# Fitting an antibody Fv to a Nitrobacter WGR domain-containing protein

This site asks a binder to cover an oily, mostly helical surface while accommodating charges of both signs around it. Burying hydrocarbon is favorable, but polar groups that lose their water need new partners. The target is a WGR domain-containing protein from Nitrobacter, possibly a single domain of it.

Target sequence: MRLVAMGKGLGDMRTFYVRNSDDNQRLRIYLFLFAEYDGEAGDGWSRYRCAPEHEKAFEEYTRRQEVRWG

Starting Fv: VH: EVQLVESGGGLVQPGGSLRLSCAASGYTFTSNVMNWVRQAPGKGLEWVGWIKPRSGDTTYAADFKRRFTFSLDTSKSTAYLQMNSLRAEDTAVYYCAKDIGYSPDSGDLEDVWGQGTLVTVSS VL: DIQMTQSPSSLSASVGDRVTITCSASQDIEDVLNWYQQKPGKAPKVLIYFADILESGVPSRFSGSGSGTDFTLTISSLQPEDFATYYCQQLNPNQYTFGQGTKVEIK

Structure prediction before any mutation:
């Protein structure tokens, strides 16, 4: 309800997971700029959400298995 | 089209206060970090800080923490910079800038600045 | 705090010249650096994101390179509209830092 009730872009937001052990500075600034932290996901992962237009910022990290889409 | 329009600048005496406004349009206001940057006449760019509109989180450059405060009115898609205890060295053009984000329409990265508003602190 | 040092502070060049501007960071910032152009009386305009990603609509004569601590902005053939001041900026959420600027002047 809360995520859907936020309305603007949240109903279209896509959830993904980031490995916490990553020390990649580019990924960290990308998460800051293009995503919203959404809590711990366990097992060394954190959950994030991003608007669809920002997904491509994370394409290289998805290929490197540093980002996992849910 | 993304647009940012600053207002509220003007002449103020040392020790005075001003509130600057940054009216945003053309994008989802809560989707991007908002920066404030200033430039003293004839000088370089100086980062003041950022605010994240969705969370309200802020960070200020050390020189401004005690005197400057960011705030928002999300219903008006407007960011505010409250400046207190102004000094002559605060004389500058103040910009708001939507931080980097992808356009939902074009898919290209965008970085958008307002035109700036001049603050003059003088006796 | 991360310090950004631009070099040179100013330069004189002719139309058609190759221009190189450098920016050095006091610590490893990977490629987390933007370049901006500013003309007198105007707001800055981004040219390059993240060391080497050219902004849409920016002419291909502009290019960026570098990673770690040393970064370069290159204008392969200077045009009349390129006389401006250029800034690098590192992007750490705790503190964004601009270089002091490089003024490119007509010779």
């Amino acid at each position: 309800m809360r995520l859907v009730a936020m309305g603007k872009g949240l109903g279209d937001m896509r959830t993904f997971y980031v490995r916490n052990s990553d020390d990649n500075q580019r990924l960290r600034i990308y998460l800051f700029l293009f995503a919203e932290y959404d809590g711990e996901a366990g097992d060394g992962w954190s959950r994030y959400r991003c608007a669809p237009e920002h997904e491509k910022a994370f394409e290289e990290y998805t290929r490197r298995q540093e980002v996992r889409w849910g | 089209e993304v647009q940012l329009v600053e207002s509220g600048g003007g002449l103020v005496q040392p020790g005075g206060s001003l509130r600057l406004s940054c009216a945003a349009s053309g994008y989802t206001f809560t989707s991007n970090v908002m920066n404030w940057v200033r430039q003293a006449p004839g000088k370089g760019l100086e980062w003041v800080g950022w605010i994240k509109p969705r969370s309200g989180d802020t960070t200020y450059a050390a020189d401004f923490k005690r005197r400057f405060t960011f705030s928002l009115d999300t219903s008006k898609s407007t960011a505010y910079l409250q400046m207190n205890s102004l000094r002559a060295e605060d004389t500058a053009v103040y910009y708001c800038a939507k931080d980097i984000g992808y356009s939902p329409d074009s898919g290209d990265l965008e970085d958008v600045w307002g035109q700036g508003t001049l603050v003059t602190v003088s006796s | 705090d991360i310090q950004m040092t631009q070099s040179p502070s100013s330069l004189s060049a002719s139309v058609g010249d190759r221009v190189t501007i450098t920016c050095s960071a006091s610590q490893d910032i990977e490629d987390v650096l933007n370049w901006y152009q500013q003309k007198p009386g105007k707001a800055p305009k981004v040219l390059i994101y993240f060391a080497d990603i050219l902004e849409s609509g920016v002419p291909s004569r502009f290019s960026g390179s570098g990673s770690g601590t040393d970064f370069t902005l290159t204008i392969s053939s200077l045009q009349p509209e390129d006389f401006a001041t250029y800034y690098c900026q590192q992007l750490n959420p705790n503190q964004y830092t601009f270089g002091q600027g490089t003024k490119v002047e007509i010779k």

All structures and changes in binding described here come from computation, not measurement. Heavy- and light-chain residues carry H: and L:, numbered sequentially along each chain, and unprefixed residues belong to the target.

In the starting model, loops from both chains cover Ile29, Tyr30, Phe32, Leu33 and Phe34, with polar contacts to Gln25, Arg26, Glu36 and Lys56. Each round makes a substitution in the reference, the best design so far.

## 1. H:p.Asp108Gln

With this substitution in CDR-H3, predicted binding is about the same. The aspartate only grazes Lys56, and glutamine finds no lasting partner. The negative charge apparently contributes little from that distance, and the starting design remains the reference.

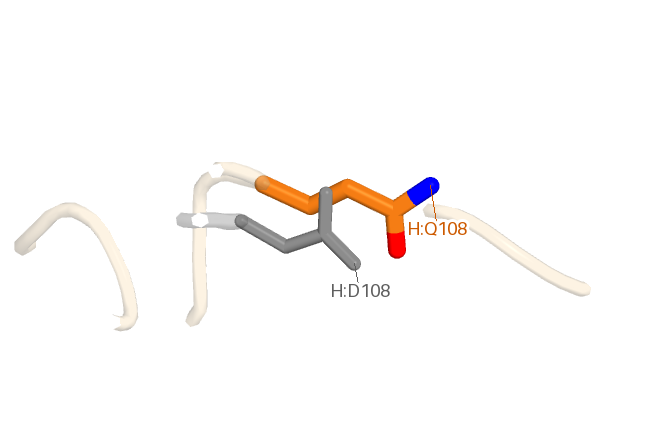
H:p.Asp108Gln, with no target residue near enough to draw; close-ups show the old side chain in gray, the new in orange and target residues in blue. These views use one predicted model apiece and draw its polar contacts as dashes; the text follows the consensus of the predictions, so the two can differ.

## 2. L:p.Phe50Asp

The variant is predicted to bind far more weakly. In CDR-L2, the phenylalanine lies against Arg26 and Tyr30, whereas the aspartate version cannot be placed on the target with confidence. A carboxylate might seem a natural partner for arginine, but it probably cannot replace the broad surface of the ring. L:Phe50 stays.

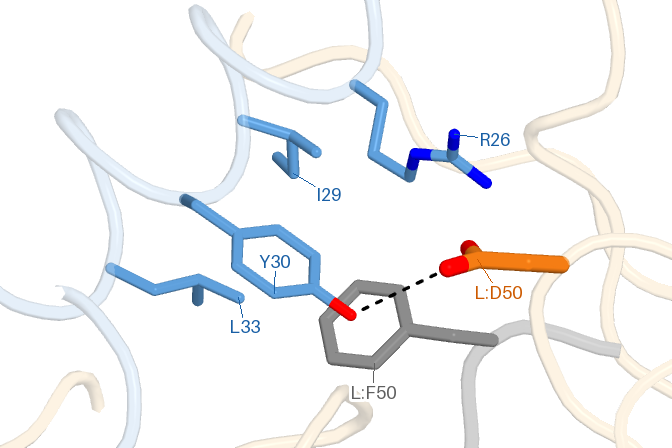
L:p.Phe50Asp beside Arg26, Ile29, Tyr30 and Leu33.

## 3. H:p.Val33Tyr

Tyrosine at this CDR-H1 position gives much weaker predicted binding. The valine rests against Phe32, which H:Trp50 and H:Lys52 also contact. No reliable arrangement of the complex emerges with tyrosine, plausibly because that space is too tight for another ring. The valine is retained.

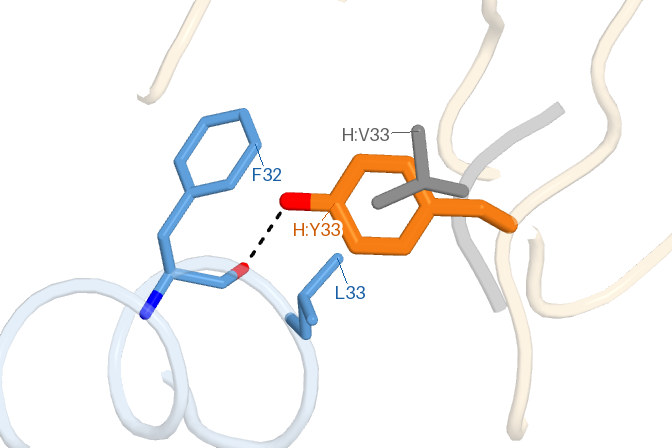
H:p.Val33Tyr with Phe32 and Leu33.

## 4. H:p.Thr30Ile

This design is predicted to bind more tightly and becomes the reference. The CDR-H1 threonine only brushes Glu36, and isoleucine makes no persistent target contact. Nearby, however, H:Thr28 gains a hydrogen bond to Glu53. The benefit may be indirect, with the more hydrophobic side chain changing how the loop sits.

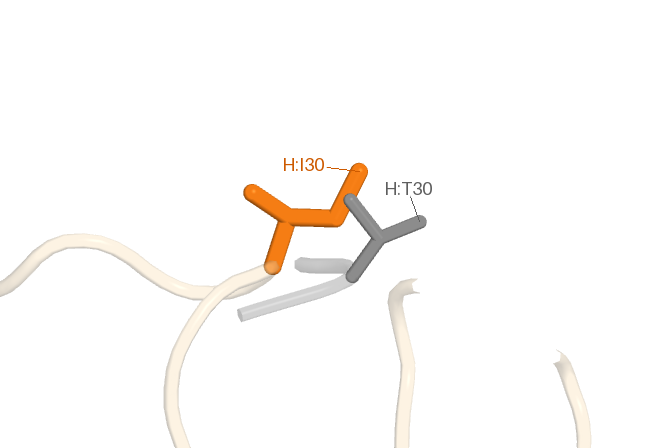
H:p.Thr30Ile, with no target residue close enough to show.

## 5. L:p.Glu30Arg

Reversing this CDR-L1 charge is predicted to weaken binding greatly. Glutamate sits against Asn24 and Gln25 and accepts a hydrogen bond from the Gln25 backbone. Arginine instead reaches Asp23, forming a salt bridge and a hydrogen bond to its backbone.

Elsewhere, H:Ser31 gains a backbone hydrogen bond to His54 and H:Leu109 meets Phe34, but H:Ile100 leaves Leu33 and L:Asp28 loses its backbone hydrogen bond to Gln25. Exposed backbone NH groups at the start of a helix suit an acceptor, a role arginine cannot fill, which may explain why its new contacts fail to compensate. The glutamate stays.

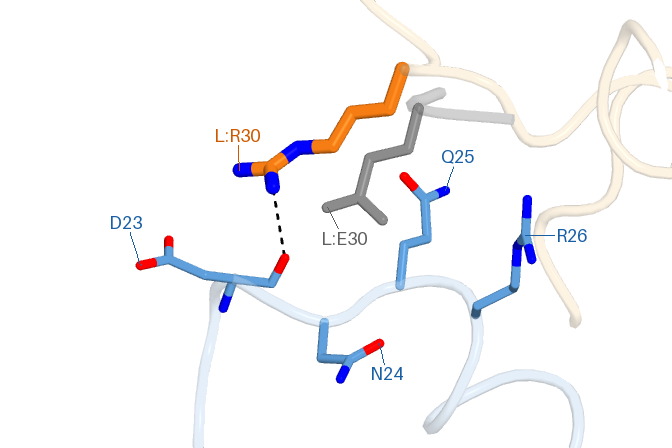
L:p.Glu30Arg near Asp23, Asn24, Gln25 and Arg26.

## 6. H:p.Ser31Asn

Predicted binding tightens, making this the new reference. Serine in CDR-H1 is only in glancing contact with Leu33, Ala51, Glu53 and His54. Asparagine hydrogen-bonds to Glu53, while H:Thr28 gives up its bond to that residue. The amide reaches a little farther than a serine hydroxyl and seems to be the better-placed donor for the carboxylate.

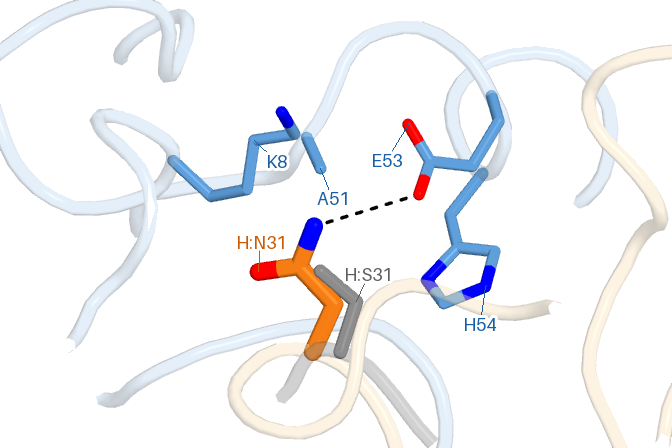
H:p.Ser31Asn among Lys8, Ala51, Glu53 and His54.

## 7. L:p.Asn94Asp

The variant is predicted to bind about as tightly as the reference, which stands. Neither side chain at this CDR-L3 position keeps in contact with the target. The added charge has no steady partner and presumably stays in water.

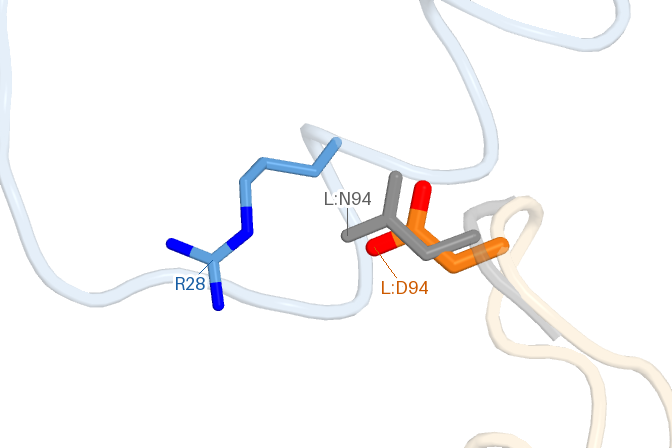
L:p.Asn94Asp with Arg28.

## 8. H:p.Asp105Ser

Removing this CDR-H3 charge leaves predicted binding essentially unchanged. Neither aspartate nor serine engages the target consistently. L:Glu30 picks up packing against Asn24 without evident benefit, and the substitution is not carried forward.

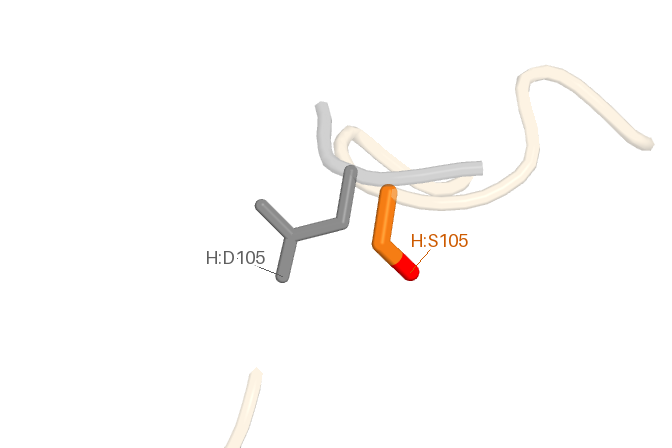
H:p.Asp105Ser, with no target residue in drawing range.

## 9. H:p.Asn31Gln

Lengthening this CDR-H1 amide yields a design predicted to bind more weakly. Glutamine leans on Ala51 instead of hydrogen-bonding to Glu53, and the salt bridge between H:Lys52 and Glu36 disappears. Since both serine and glutamine fare worse than asparagine, reach appears to matter as much as the ability to donate a hydrogen bond. H:Asn31 is kept.

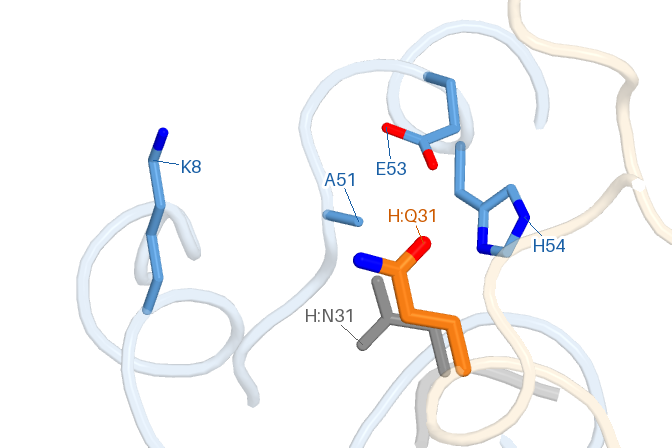
H:p.Asn31Gln among Lys8, Ala51, Glu53 and His54.

## 10. H:p.Gly101Met

Methionine here is predicted to bind far more weakly, so the reference keeps its glycine. That CDR-H3 residue lies just at the edge of Phe34 and His54. Methionine reaches Ile29 and Leu33, but the binder shifts on the target.

H:Asp99 and H:Ile100 both lose Leu33, and H:Arg54 loses Met13, although L:Val32 gains Arg26. The new side chain suits the oily surface chemically, yet seems to win its place by displacing existing packing.

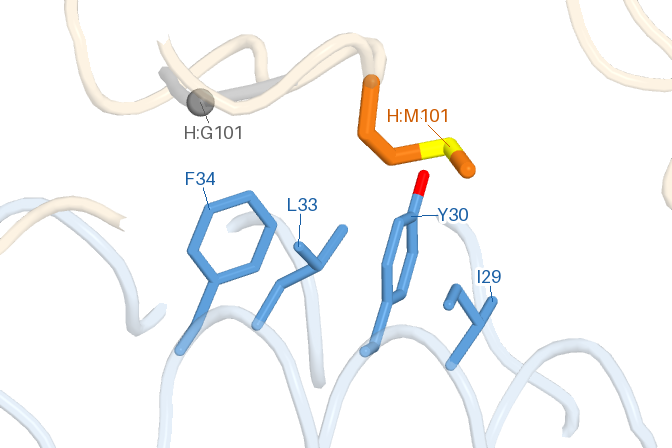
H:p.Gly101Met with Ile29, Tyr30, Leu33 and Phe34, the old binder overlaid on the new pose.

## 11. L:p.Val32Ile

A large loss of predicted binding follows this small CDR-L1 substitution. Valine contacts Gln25 and Ile29, and isoleucine keeps both while adding Arg26. The binder moves, however, pulling H:Asp99 and H:Ile100 off Leu33 and breaking the H:Lys52 salt bridge to Glu36. One extra carbon may be enough to wedge a snug interface out of alignment. The valine remains.

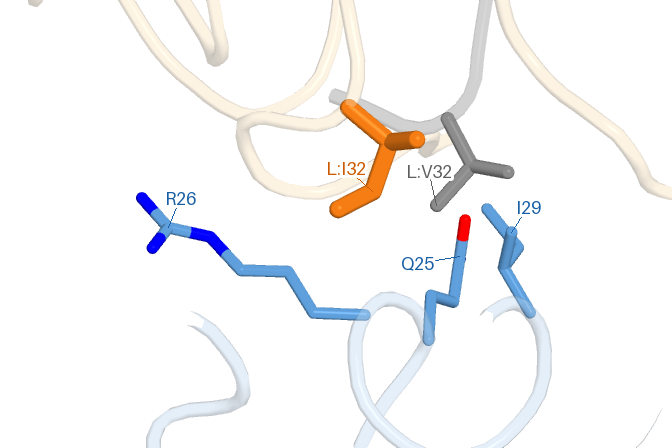
L:p.Val32Ile against Gln25, Arg26 and Ile29.

## 12. H:p.Leu109Phe

The aromatic variant is predicted to bind more weakly and is set aside. Leucine in CDR-H3 makes only marginal contact with Phe34, while phenylalanine settles against Glu53 and His54. The binder again repositions, and H:Ser103 meets Tyr30.

The losses match round 11: H:Asp99 and H:Ile100 leave Leu33, and H:Lys52 no longer pairs with Glu36. Added bulk appears to trade central packing for less useful contacts at the polar rim.

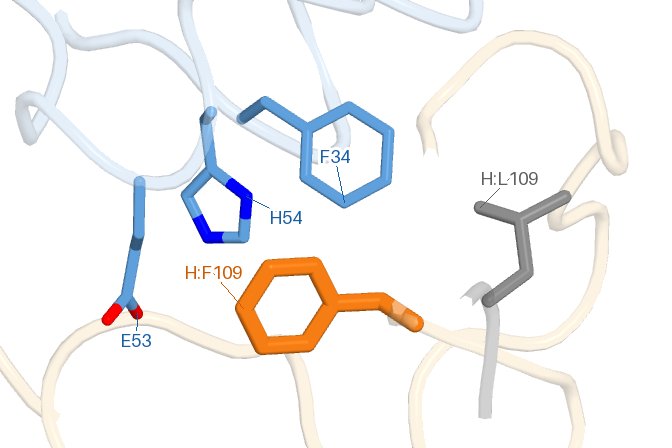
H:p.Leu109Phe with Phe34, Glu53 and His54.

## 13. H:p.Arg54Glu

Predicted binding weakens with this CDR-H2 charge reversal. Arginine lies along Met13 and Glu36 and forms a salt bridge with the latter. Glutamate finds its own salt bridge, to Arg49, but gives up Met13 and remains pressed against the like charge of Glu36. That repulsion and the lost contacts probably outweigh the new pairing. The arginine stays.

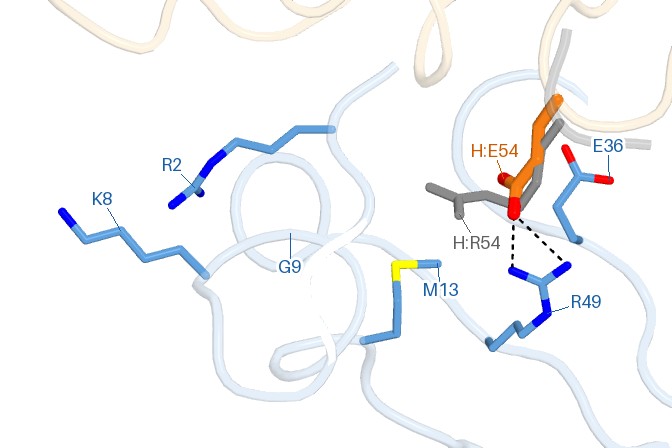
H:p.Arg54Glu with Met13, Glu36, Arg49 and other nearby target residues.

## 14. L:p.Asp31Asn

Neutralizing this CDR-L1 residue makes no appreciable difference to predicted binding. The aspartate's salt bridge to Arg26 dwindles to a faint contact with asparagine, and L:Phe50 also loses Arg26, while H:Asn31 gains Ala51. An exposed ion pair can be worth little once the cost of shedding water is paid, which may be the case here. The reference is unchanged.

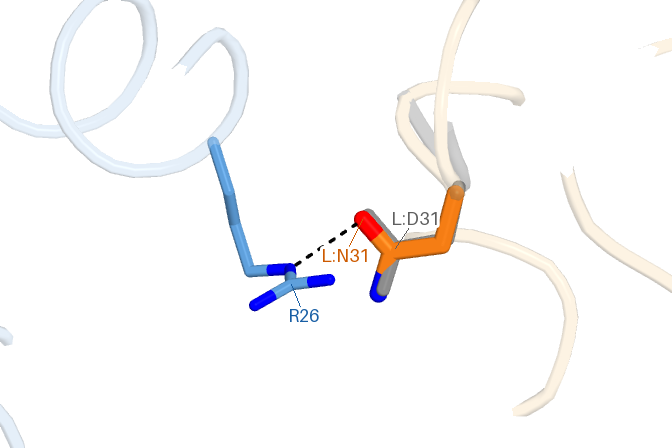
L:p.Asp31Asn next to Arg26.

## 15. L:p.Tyr96Asp

This design is predicted to bind more weakly, and the tyrosine is retained. Its ring in CDR-L3 only skims Ile29, Phe32 and Leu33, and aspartate has no steady target contact. L:Val32 gains Arg26, but H:Tyr102 loses Phe34 and His54, and H:Gly107 loses its backbone hydrogen bond to Lys56. The ring may support CDR-H3, and a charge is probably a poor neighbor for the hydrophobic patch.

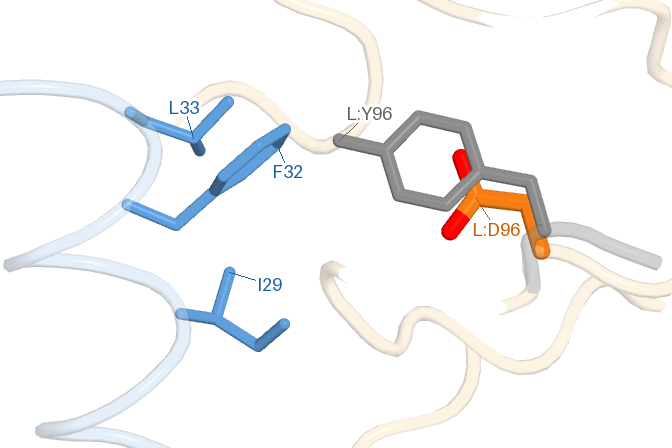
L:p.Tyr96Asp near Ile29, Phe32 and Leu33.

## 16. H:p.Asp111Ala

With alanine near the base of CDR-H3, the Fv is predicted to bind more tightly, and it becomes the reference. Neither residue holds a contact with the target, and the only change elsewhere is that H:Ile100 loses its packing on Phe34. The contacts do not explain the gain, though removing the charge might alter the loop's preferred shape.

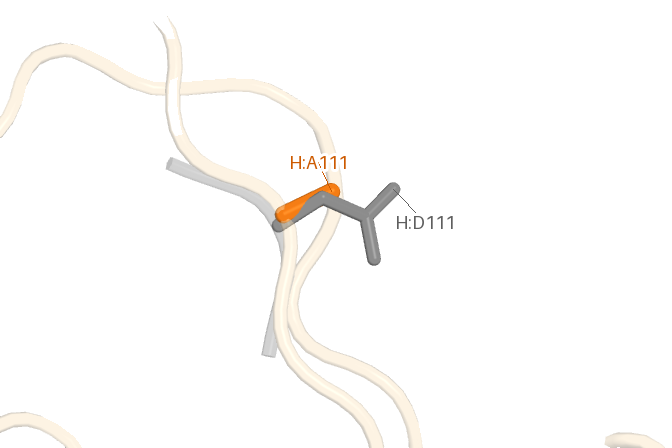
H:p.Asp111Ala, with no target residue near enough to appear.

## 17. H:p.Gly107Ala

Adding a methyl group here is predicted to weaken binding sharply. This CDR-H3 glycine hydrogen-bonds to Lys56 through its backbone, and with alanine the complex has no dependable modelled arrangement. Alanine has the same backbone groups, so the likelier problem is crowding or a loop conformation that only glycine adopts easily. The glycine stays.

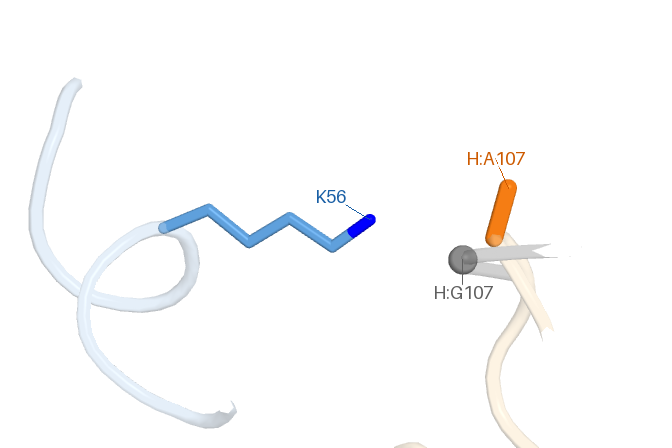
H:p.Gly107Ala with Lys56, the variant overlaid on the earlier design's pose.

## 18. H:p.Tyr102Leu

Leucine is predicted to bind about as well as tyrosine, and the reference holds. The CDR-H3 tyrosine spans Phe34, Lys56 and Ala57, whereas leucine contacts Phe34 and His54. L:Phe50 gains Ile29, and the H:Gly107 hydrogen bond to Lys56 is lost.

Hydrophobic cover for Phe34 seems sufficient without a ring. The tolerated loss of the hydrogen bond also suggests that round 17 reflects loop shape more than that bond.

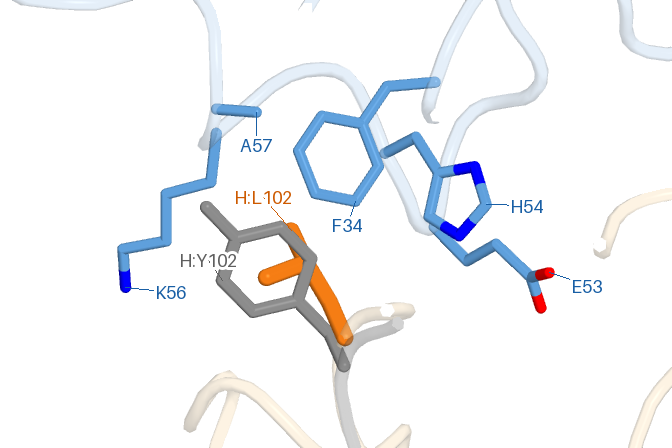
H:p.Tyr102Leu with Phe34, Glu53, His54, Lys56 and Ala57.

## The resulting design

The best design carries H:p.Thr30Ile, H:p.Ser31Asn and H:p.Asp111Ala. It is predicted to bind far more tightly than the starting Fv, and its interface is modelled with confidence.

Final Fv: VH: EVQLVESGGGLVQPGGSLRLSCAASGYTFINNVMNWVRQAPGKGLEWVGWIKPRSGDTTYAADFKRRFTFSLDTSKSTAYLQMNSLRAEDTAVYYCAKDIGYSPDSGDLEAVWGQGTLVTVSS VL: DIQMTQSPSSLSASVGDRVTITCSASQDIEDVLNWYQQKPGKAPKVLIYFADILESGVPSRFSGSGSGTDFTLTISSLQPEDFATYYCQQLNPNQYTFGQGTKVEIK

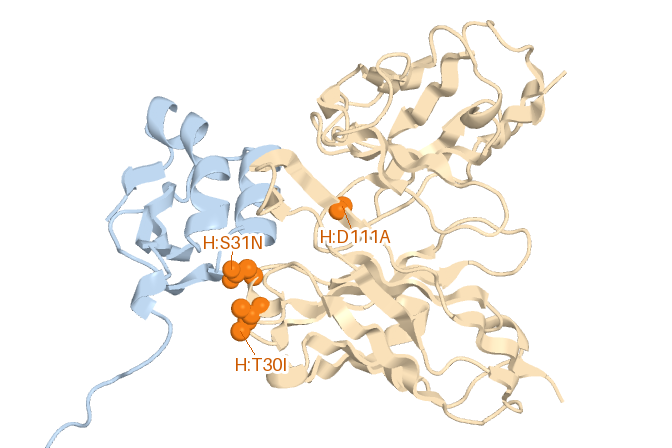
The whole final complex, with the target in pale blue, the binder in pale orange and side chains that differ from the start as orange spheres.

## What this target wants

The predictions favor close-fitting cover for the hydrophobic center. H:Val33, H:Trp50 and H:Lys52 surround Phe32, H:Asp99 and H:Ile100 meet Leu33, and L:Val32, L:Leu91 and L:Pro93 cover Ile29. Compact valines suit H:33 and L:32, rings do better than aspartate at L:50 and L:96, and either tyrosine or leucine serves at H:102.

At the rim, the models prefer a short amide at H:31 for Glu53, an acceptor at L:30 for the Gln25 and Arg26 backbone, and positive side chains at H:52 and H:54 near Glu36. The charge at L:31 appears dispensable. Away from direct contact, isoleucine at H:30 and alanine at H:111 improve predicted binding for less certain reasons.

The predictions argue against adding bulk at H:33, H:109 or L:32, replacing the glycines at H:101 and H:107, and reversing the charges at L:30 and H:54. New contacts repeatedly fail to pay off when they come at the expense of packing on Leu33.